Researcher: The target is a GST C-terminal domain-containing protein from Prymnesiophyceae: MLECDDGSTVLAESMVLLDYLDDLHPPSLTLEQRARARLFATLFPGRLSSFGILMCEPGSSEEAAAVEKLRADLKAMDNFLAETGPGPFLYGDQFSCAEAAAAPFAQRLIHVLPGVRPELDPKAWMANDGLGRLAGWVQAVCERESCVESLPPPAELVESFSKMVERMKAAAAAA

The starting minibinder is: SPDRKLIEKIKILLQYLSDFGDDPGGPPSEADKKAMRELLELLEEYNRRHGDVELIKEVMRDFRAFLERS

Co-folded model of the target and the binder:
């Protein structure tokens, strides 16, 4: 029986089941294209996390550095997408693990960060930094019917992350 | 394929749930629990369409136990 005490079993089983279902229901891509999609899924979703920025004091030098790093990661992601193809997804109209892995993070990025801190607006950063390929990818992913129907609604994400950040800041202050 | 949206939703939610330990925090949020309940419904549907897959049944039992404890 798998152990479920700290959620690590849930994470491991999710990853195993993802691999199993991807083998049974592969995207219409070559093996090399599937490998590149996995590389994208490995390199980028975690880099889109807004949590570190939200834990910073507003206006601090730490916040500014975290925002700068996130914008650099957005640029790297835009470059990877542009080098692979014209879009809207990594491989044209093919929805692959690249999209599935990044979709939760992309939705959190564009809704949670500005939902908690309106002055921090990733859509504006993508426009100002000339990241049109990434902006198109984010739009297509967030509008995909399967993403809209399965992921938590944006308002629920904003509330969930607000509570988590408040809890973590309170815990840090008490330590 | 008649299964494309079902499979996409399952993959998206598995990815969502595999990531909830990536952002530091305490117990799963209400949104996380709701997503896990949705995933369980989709996996039941998958098994109805494709036959009972033992791996999926094992995962579903562990996810239900996790929800019960959280």
């Amino acid at each position: 029986m798998l152990e479920c005490d700290d959620g690590s079993t849930v994470l491991a089983e999710s990853m195993v089941l993802l691999d199993y279902l991807d083998d049974l229901h592969p995207p219409s891509l070559t093996l090399e294209q599937r490998a590149r999609a996995r590389l994208f899924a490995t390199l980028f979703p975690g880099r889109l996390s807004s949590f570190g920025i939200l834990m910073c004091e507003p206006g601090s030098s730490e916040e500014a550095a975290a925002v700068e790093k996130l914008r650099a990661d957005l640029k790297a992601m835009d470059n990877f997408l542009a080098e692979t193809g014209p879009g809207p997804f990594l491989y044209g109209d093919q929805f692959s693990c690249a999209e599935a892995a990044a979709a939760p993070f992309a939705q959190r990025l564009i809704h949670v960060l500005p939902g908690v801190r309106p002055e921090l607006d990733p859509k504006a950063w993508m426009a100002n930094d000339g990241l049109g390929r990434l902006a198109g990818w984010v739009q297509a992913v967030c509008e995909r019917e399967s993403c809209v129907e399965s992921l938590p609604p944006p308002a629920e994400l904003v509330e969930s992350f607000s509570k988590m950040v408040e809890r973590m800041k309170a815990a840090a202050a008490a330590a | 394929s008649p299964d494309r949206k079902l499979i996409e939703k399952i993959k998206i939610l598995l990815q969502y749930l595999s990531d909830f330990g990536d952002d530091p925090g305490g117990p799963p949020s209400e949104a996380d629990k709701k997503a896990m309940r949705e995933l369980l419904e989709l996996l039941e549907e998958y098994n109805r369409r494709h036959g009972d897959v033992e791996l999926i049944k094992e995962v579903m039992r562990d996810f239900r136990a996790f929800l019960e404890r959280s």

Modeller: All structures and binding effects here come from computed predictions, not measurements.

Researcher: What is the expected effect of I7A, D62N and R69H? In the binder, I7 rests on target H25, D62 sits by the like-charged target E13, and R69 has no stable partner.

Modeller: Essentially no effect is expected, so the starting design remains the parent sequence. A7 still meets target H25, and N62 hydrogen-bonds to target E13. Relieving that repulsion seems to bring little in this combination.

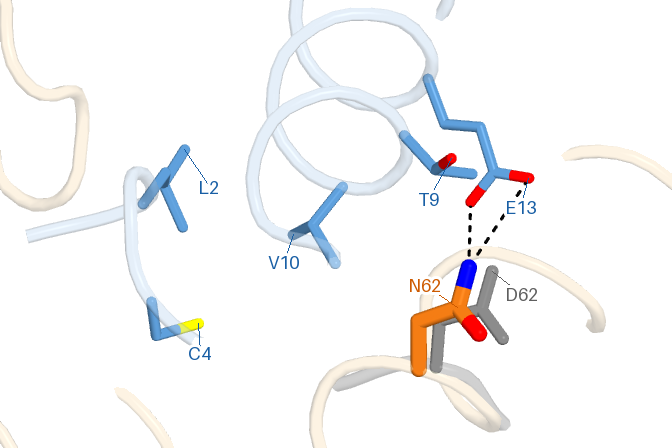
Binder change D62N near target V10 and E13, with the old side chain gray, the new one orange and target residues blue. Each close-up shows one of several predicted models, with close polar atoms joined by dashes; only those that persist from model to model count as bonds in the text.

Researcher: Binder Y16 lies against target P104, R108, L151 and P152, while E58 grazes target E13. Give a verdict on Y16F, E58L and R69I: tighter, looser or the same?

Modeller: About the same, as predicted. F16 trades target R108 for L157 and keeps its other partners, suggesting that the ring matters more than the hydroxyl. Binder L58 stays marginal, and I69 is unengaged.

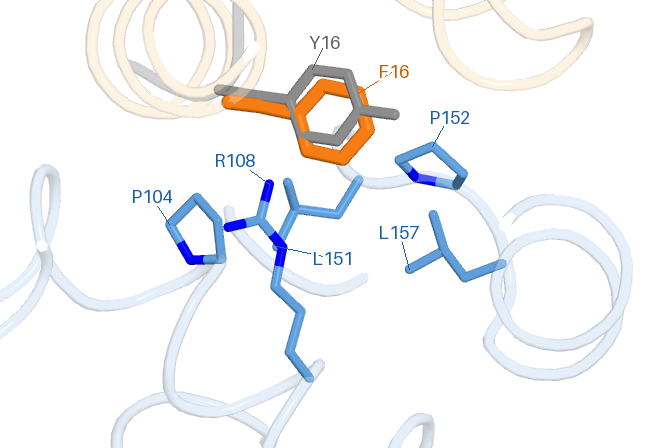
Binder change Y16F among target P104, R108, L151, P152 and L157.

Researcher: Binder K5 forms salt bridges with target E145 and E149, and L13 touches target S150. Does the K5G, L13D mutant retain, exceed or fall short of the parent sequence's binding?

Modeller: It is predicted to retain it. G5 loses both bridges and D13 only skims target S150, so those contacts appear dispensable.

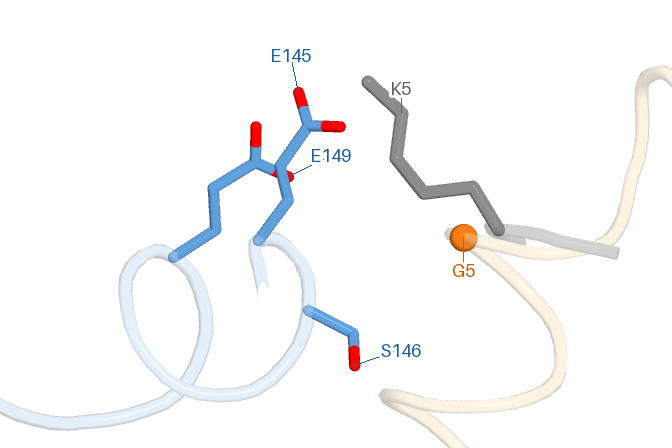
Binder change K5G beside target E145, S146 and E149.

Researcher: Binder Q15 contacts target L18, A100 and A101, and D19 lies against target F105. Do Q15A and D19K weaken the interaction?

Modeller: No, the predicted interaction tightens, and this mutant becomes the parent sequence. A15 sits against target A101 and P104, while K19 lightly brushes target F105 and R108. Binder I10, F20 and P24 gain contacts with target L21, F105 and M164, respectively. A methyl may suit this nonpolar patch better than an amide, and removing an acid near F105 may help, but neither change is tested alone.

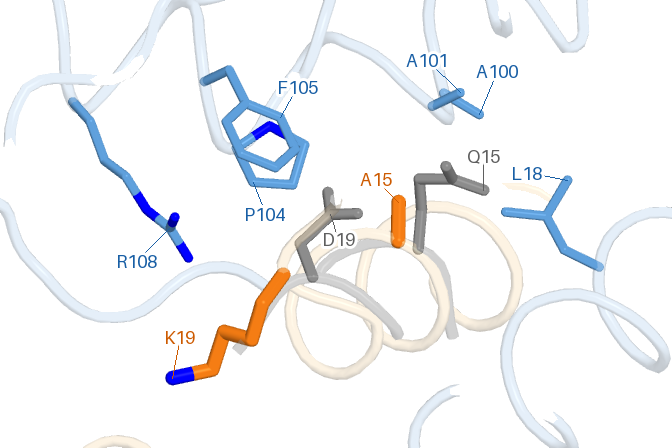
Binder changes Q15A and D19K with target L18, A100, A101, P104, F105 and R108.

Researcher: What should I expect from K5L, D22V and D23N? Binder K5 has its two salt bridges, and D23 now lacks a steady partner. Binder D22 pairs with target R108, touches F105, and hydrogen-bonds to S49 and the F51 backbone.

Modeller: Binding is expected to stay level, so these changes are not kept. L5 touches target E145 and S146, while binder V22 and N23 hold no lasting contacts. The contacts do not explain why losing so much polar pairing costs so little.

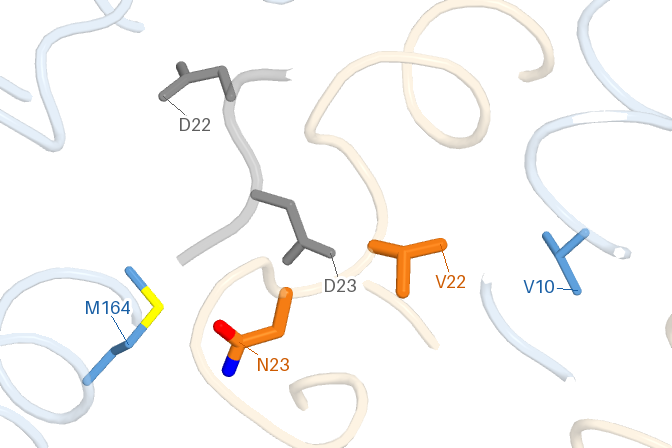
Binder changes D22V and D23N with target V10 and M164, the old binder overlaid on the new pose.

Researcher: Tighter, looser or the same for L13Y, D22V and V59I? Binder L13 meets target S150, binder D22 holds that polar network, and V59 rests on target E13 and L17.

Modeller: The same, by prediction. Y13 hydrogen-bonds to the target S150 backbone, V22 contacts target G46 and F105, and I59 keeps the valine's partners. Binder D23 picks up a hydrogen bond to target S49, perhaps offsetting part of the lost network.

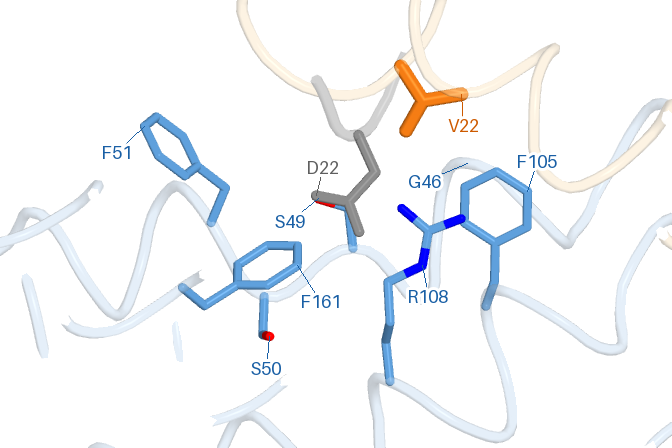
Binder change D22V near target G46, S49, F51, F105 and R108.

Researcher: Binder K5 and K9 both pair with target E149, and I7 touches target H25. Does the K5A, I7V, K9E mutant match, exceed or trail the parent sequence?

Modeller: It roughly matches it in modelled binding. Both lysines' salt bridges disappear, but E9 still lies against target S146 and S150, and V7 against target H25. Charge pairing along this acidic edge seems to add little, perhaps because water competes for it.

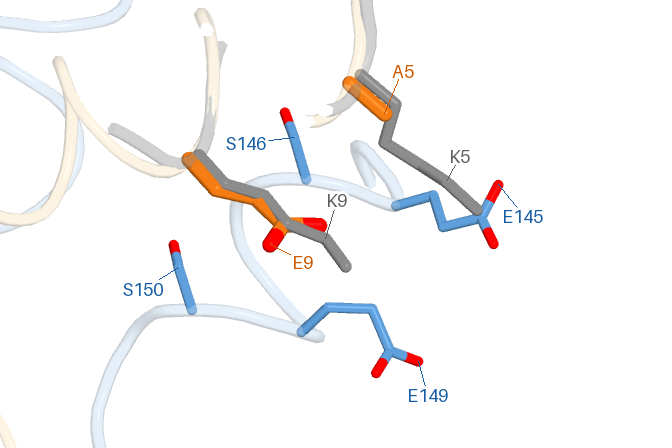
Binder changes K9E and K5A facing target E145, S146, E149 and S150.

Researcher: Do E8S, L17Q and A31L weaken binding? Binder E8 touches target F95, bridges to R144 and hydrogen-bonds to S146. Binder L17 grazes target V10 and S14, and A31 meets target P152.

Modeller: No, predicted binding is essentially unaffected. Binder S8 and Q17 make only glancing contacts. L31 spreads across target P152, E156, L157 and S160, while binder S29 and K34 lose their polar links to that stretch. Gains and losses may cancel.

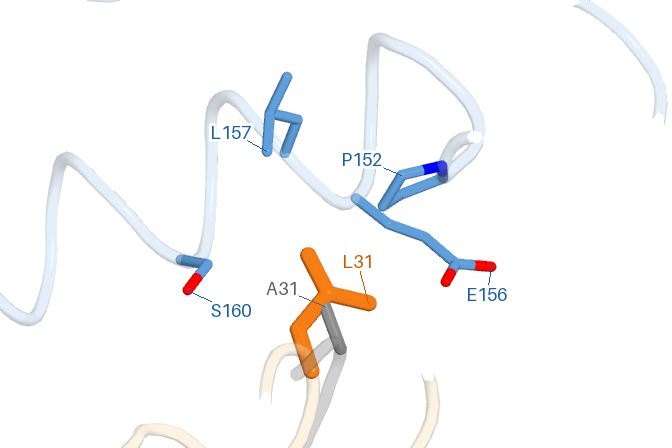
Binder change A31L against target P152, E156, L157 and S160.

Researcher: What effect is expected from G25N, V59E and R69I? Binder G25 is an unengaged loop residue, V59 contacts target E13 and L17, and R69 now bridges to target D6.

Modeller: No appreciable effect is expected. Binder N25 and I69 have no stable partners. E59 approaches the like-charged target E13, but keeps target L17 and hydrogen-bonds to target S14, which may compensate.

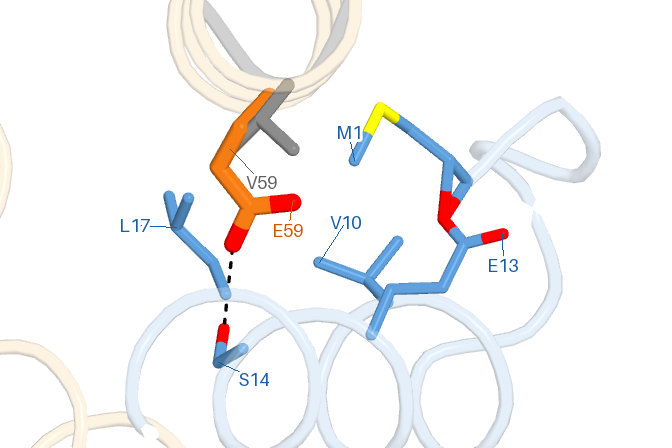
Binder change V59E near target E13, S14 and L17.

Researcher: Binder I56 and V59 both lean on target L17 from the third helix. What is the verdict on I56V with V59Q?

Modeller: Computed binding is about the same. The shorter V56 scarcely reaches target L17, while Q59 preserves contact with target E13 and L17. This part of the helix seems not to need an exact fit.

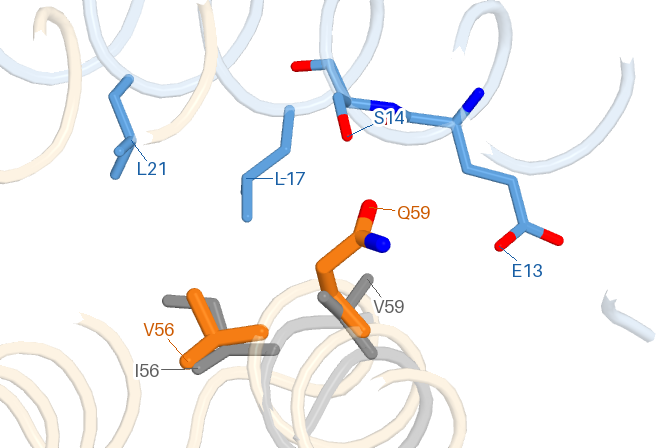
Binder changes V59Q and I56V with target E13, S14, L17 and L21.

Researcher: Does the K5E, I12R, L14A mutant retain, exceed or fall short of the parent sequence's binding? Binder K5 pairs with target E145 and E149. I12 nestles among target F95, A100, S146, C147 and L151, and L14 covers target S14, L17 and L18.

Modeller: It is predicted to fall far short. R12 hydrogen-bonds to target S150 and the C147 backbone but loses F95 and A100. A14 hardly reaches the leucine's partners, and E5 faces like charges. Since other K5 replacements are tolerated, the likelier causes are a charge in a largely hydrophobic pocket and lost leucine packing, though repulsion may contribute.

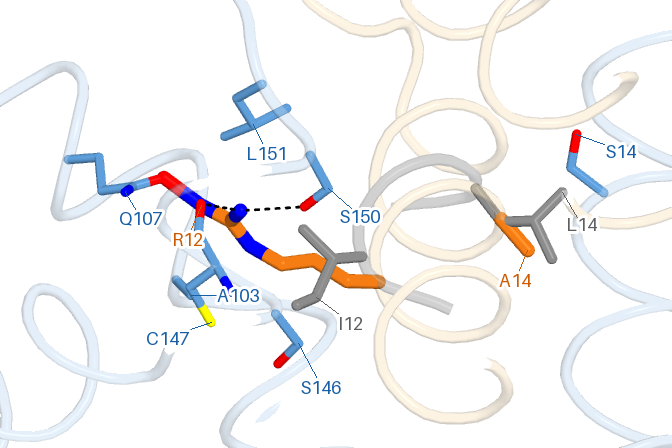
Binder changes I12R and L14A with target S14, S146, C147, S150 and L151.

Researcher: Binder I10 touches target L21, and M36 touches target V10. K11 runs along target L18 and L21 to a salt bridge with target D22. Do I10L, K11V and M36R weaken the interaction?

Modeller: Yes, the modelled interaction weakens. L10 keeps its partner, but V11 contacts target L18 and A100 without reaching L21 or D22, and R36 disengages. Valine lacks lysine's length and charge, a plausible cause, although losing the methionine contact could also matter.

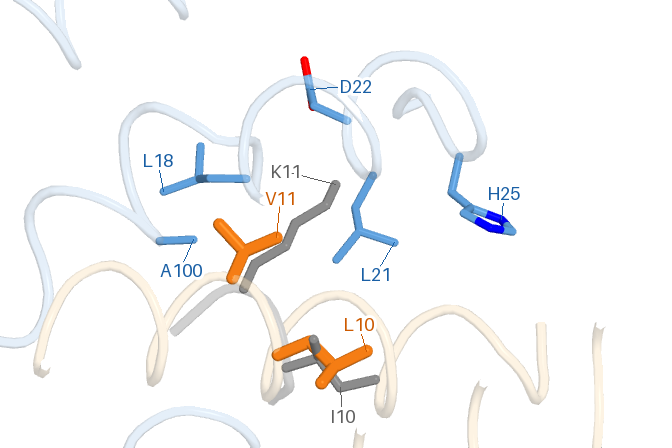
Binder changes K11V and I10L beside target L18, L21, D22, H25 and A100.

Researcher: What is expected of E8W, A15V and F20K? Binder E8 engages target F95, R144 and S146, A15 meets target A101 and P104, and F20 lies on target P45 and F105.

Modeller: They are expected to diminish binding. W8 contacts target F95, S96, C97 and A100 but gives up the glutamate's polar bonds. V15 keeps the same neighbours, and K20 shifts to target L11. Lost polar bonds, crowding at binder position 15 or lost aromatic packing could each be responsible.

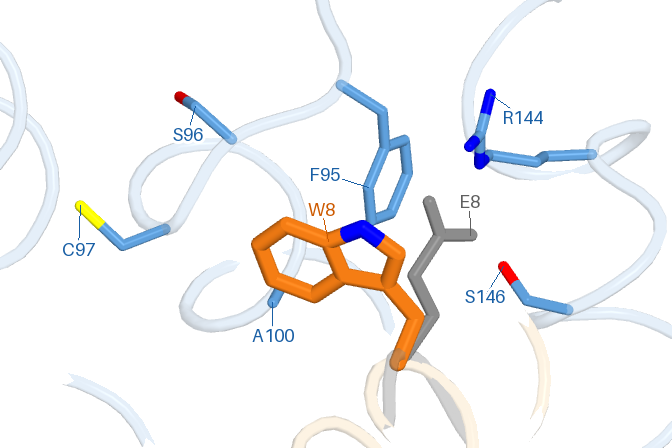
Binder change E8W among target F95, S96, C97, A100, R144 and S146.

Researcher: Tighter, looser or the same with A31V, K57S and F66L? Binder A31 touches target P152, K57 has no regular partner, and F66 rests on target D6 and V10.

Modeller: Tighter, by prediction, and this becomes the parent sequence. V31 reaches target P152, E156 and S160, L66 keeps target V10, and S57 stays free. Valine may fill space while sparing the bridge from binder K34 to target E156, which the mutant carrying A31L loses. Still, the gain belongs to all three changes together.

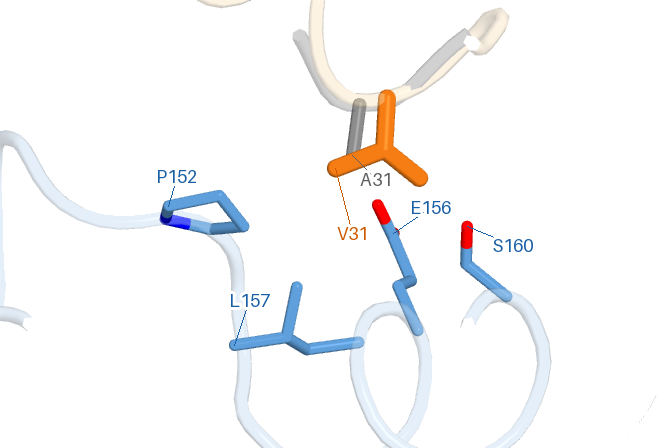
Binder change A31V against target P152, E156, L157 and S160.

Researcher: How does the E8I, L55V, R61A mutant compare with this parent sequence? Binder E8 still bonds to target R144 and S146, L55 contacts target V16, L17 and Y20, and R61 is unengaged.

Modeller: Its predicted binding falls short. I8 keeps only target F95, V55 keeps only target Y20, and A61 remains unengaged. Reduced packing may hurt, as may a nonpolar group replacing the glutamate. The lost salt bridge alone is a doubtful explanation, since the mutant carrying E8S holds level.

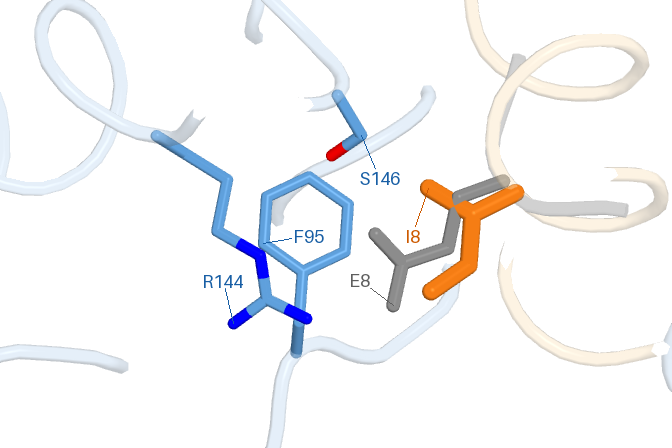
Binder change E8I near target F95, R144 and S146.

Researcher: Binder V53 touches target Y20, and L55 spans target V16, L17 and Y20. Do V53K and L55I weaken binding?

Modeller: No, computed binding is essentially unchanged. K53 just brushes target Y20, the only partner I55 keeps. Isoleucine thus sheds the same contacts as valine at binder position 55, which points toward E8I in the previous mutant without proving it.

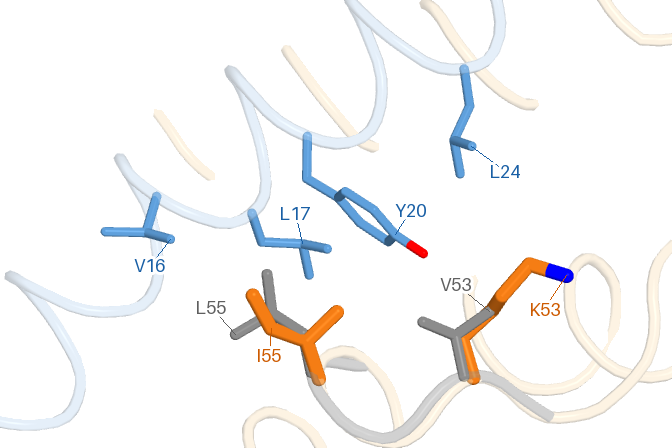
Binder changes L55I and V53K with target V16, L17, Y20 and L24.

Researcher: What is the expected effect of E38R with V53K? Binder E38 has no consistent contact, and V53 rests on target Y20.

Modeller: Little or none is expected, and the parent sequence stays. R38 hydrogen-bonds to the target E149 backbone, K53 again grazes target Y20, and binder K34 loses its bridge to target E156. The exchange may simply balance out.

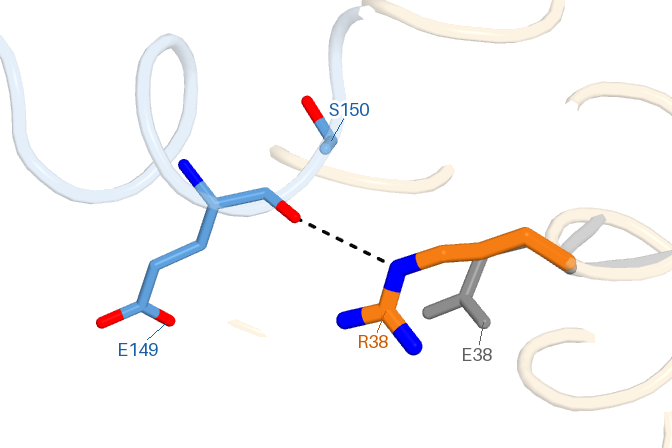
Binder change E38R beside target E149 and S150.

Researcher: Which design is best overall?

Modeller: The one carrying Q15A, D19K, A31V, K57S and F66L, which has a confidently modelled interface and better predicted binding than the start: SPDRKLIEKIKILLAYLSKFGDDPGGPPSEVDKKAMRELLELLEEYNRRHGDVELISEVMRDFRALLERS

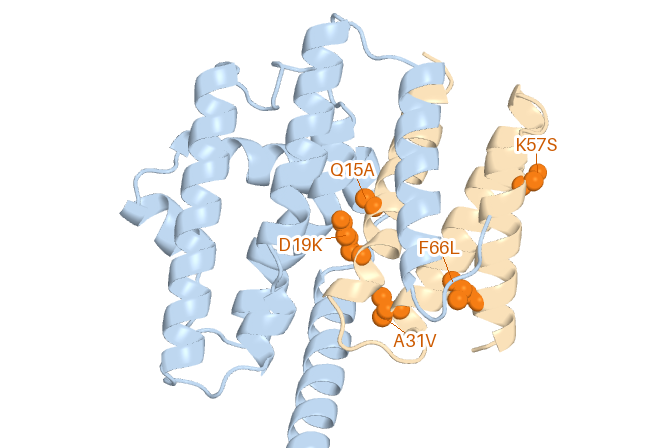
The final complex, with the target pale blue, the binder pale orange and side chains that differ from the start as orange spheres.

Researcher: What does this target want from a binder?

Modeller: The changes come in groups, so individual roles are inferred, but the binder's first helix appears to carry the interface. The predictions favor hydrophobic I12 in the pocket by target F95 and L151, L14 against target L17 and L18, and a long, positive K11 reaching target D22. They favor a polar residue at binder position 8, and small A15 together with K19 near target P104 and F105. Either tyrosine or phenylalanine serves at binder position 16. On the other helices, they favor a modest hydrophobic V31 against target P152, alongside S57 and L66.

Binder positions 5, 7, 22, 53, 59 and 69 tolerate substitution. The things to avoid, all drawn from mutants with weaker predicted binding, are bulky nonpolar residues at binder position 8, a short side chain at 11 combined with arginine at 36, and above all a charge at 12 combined with a truncated side chain at 14.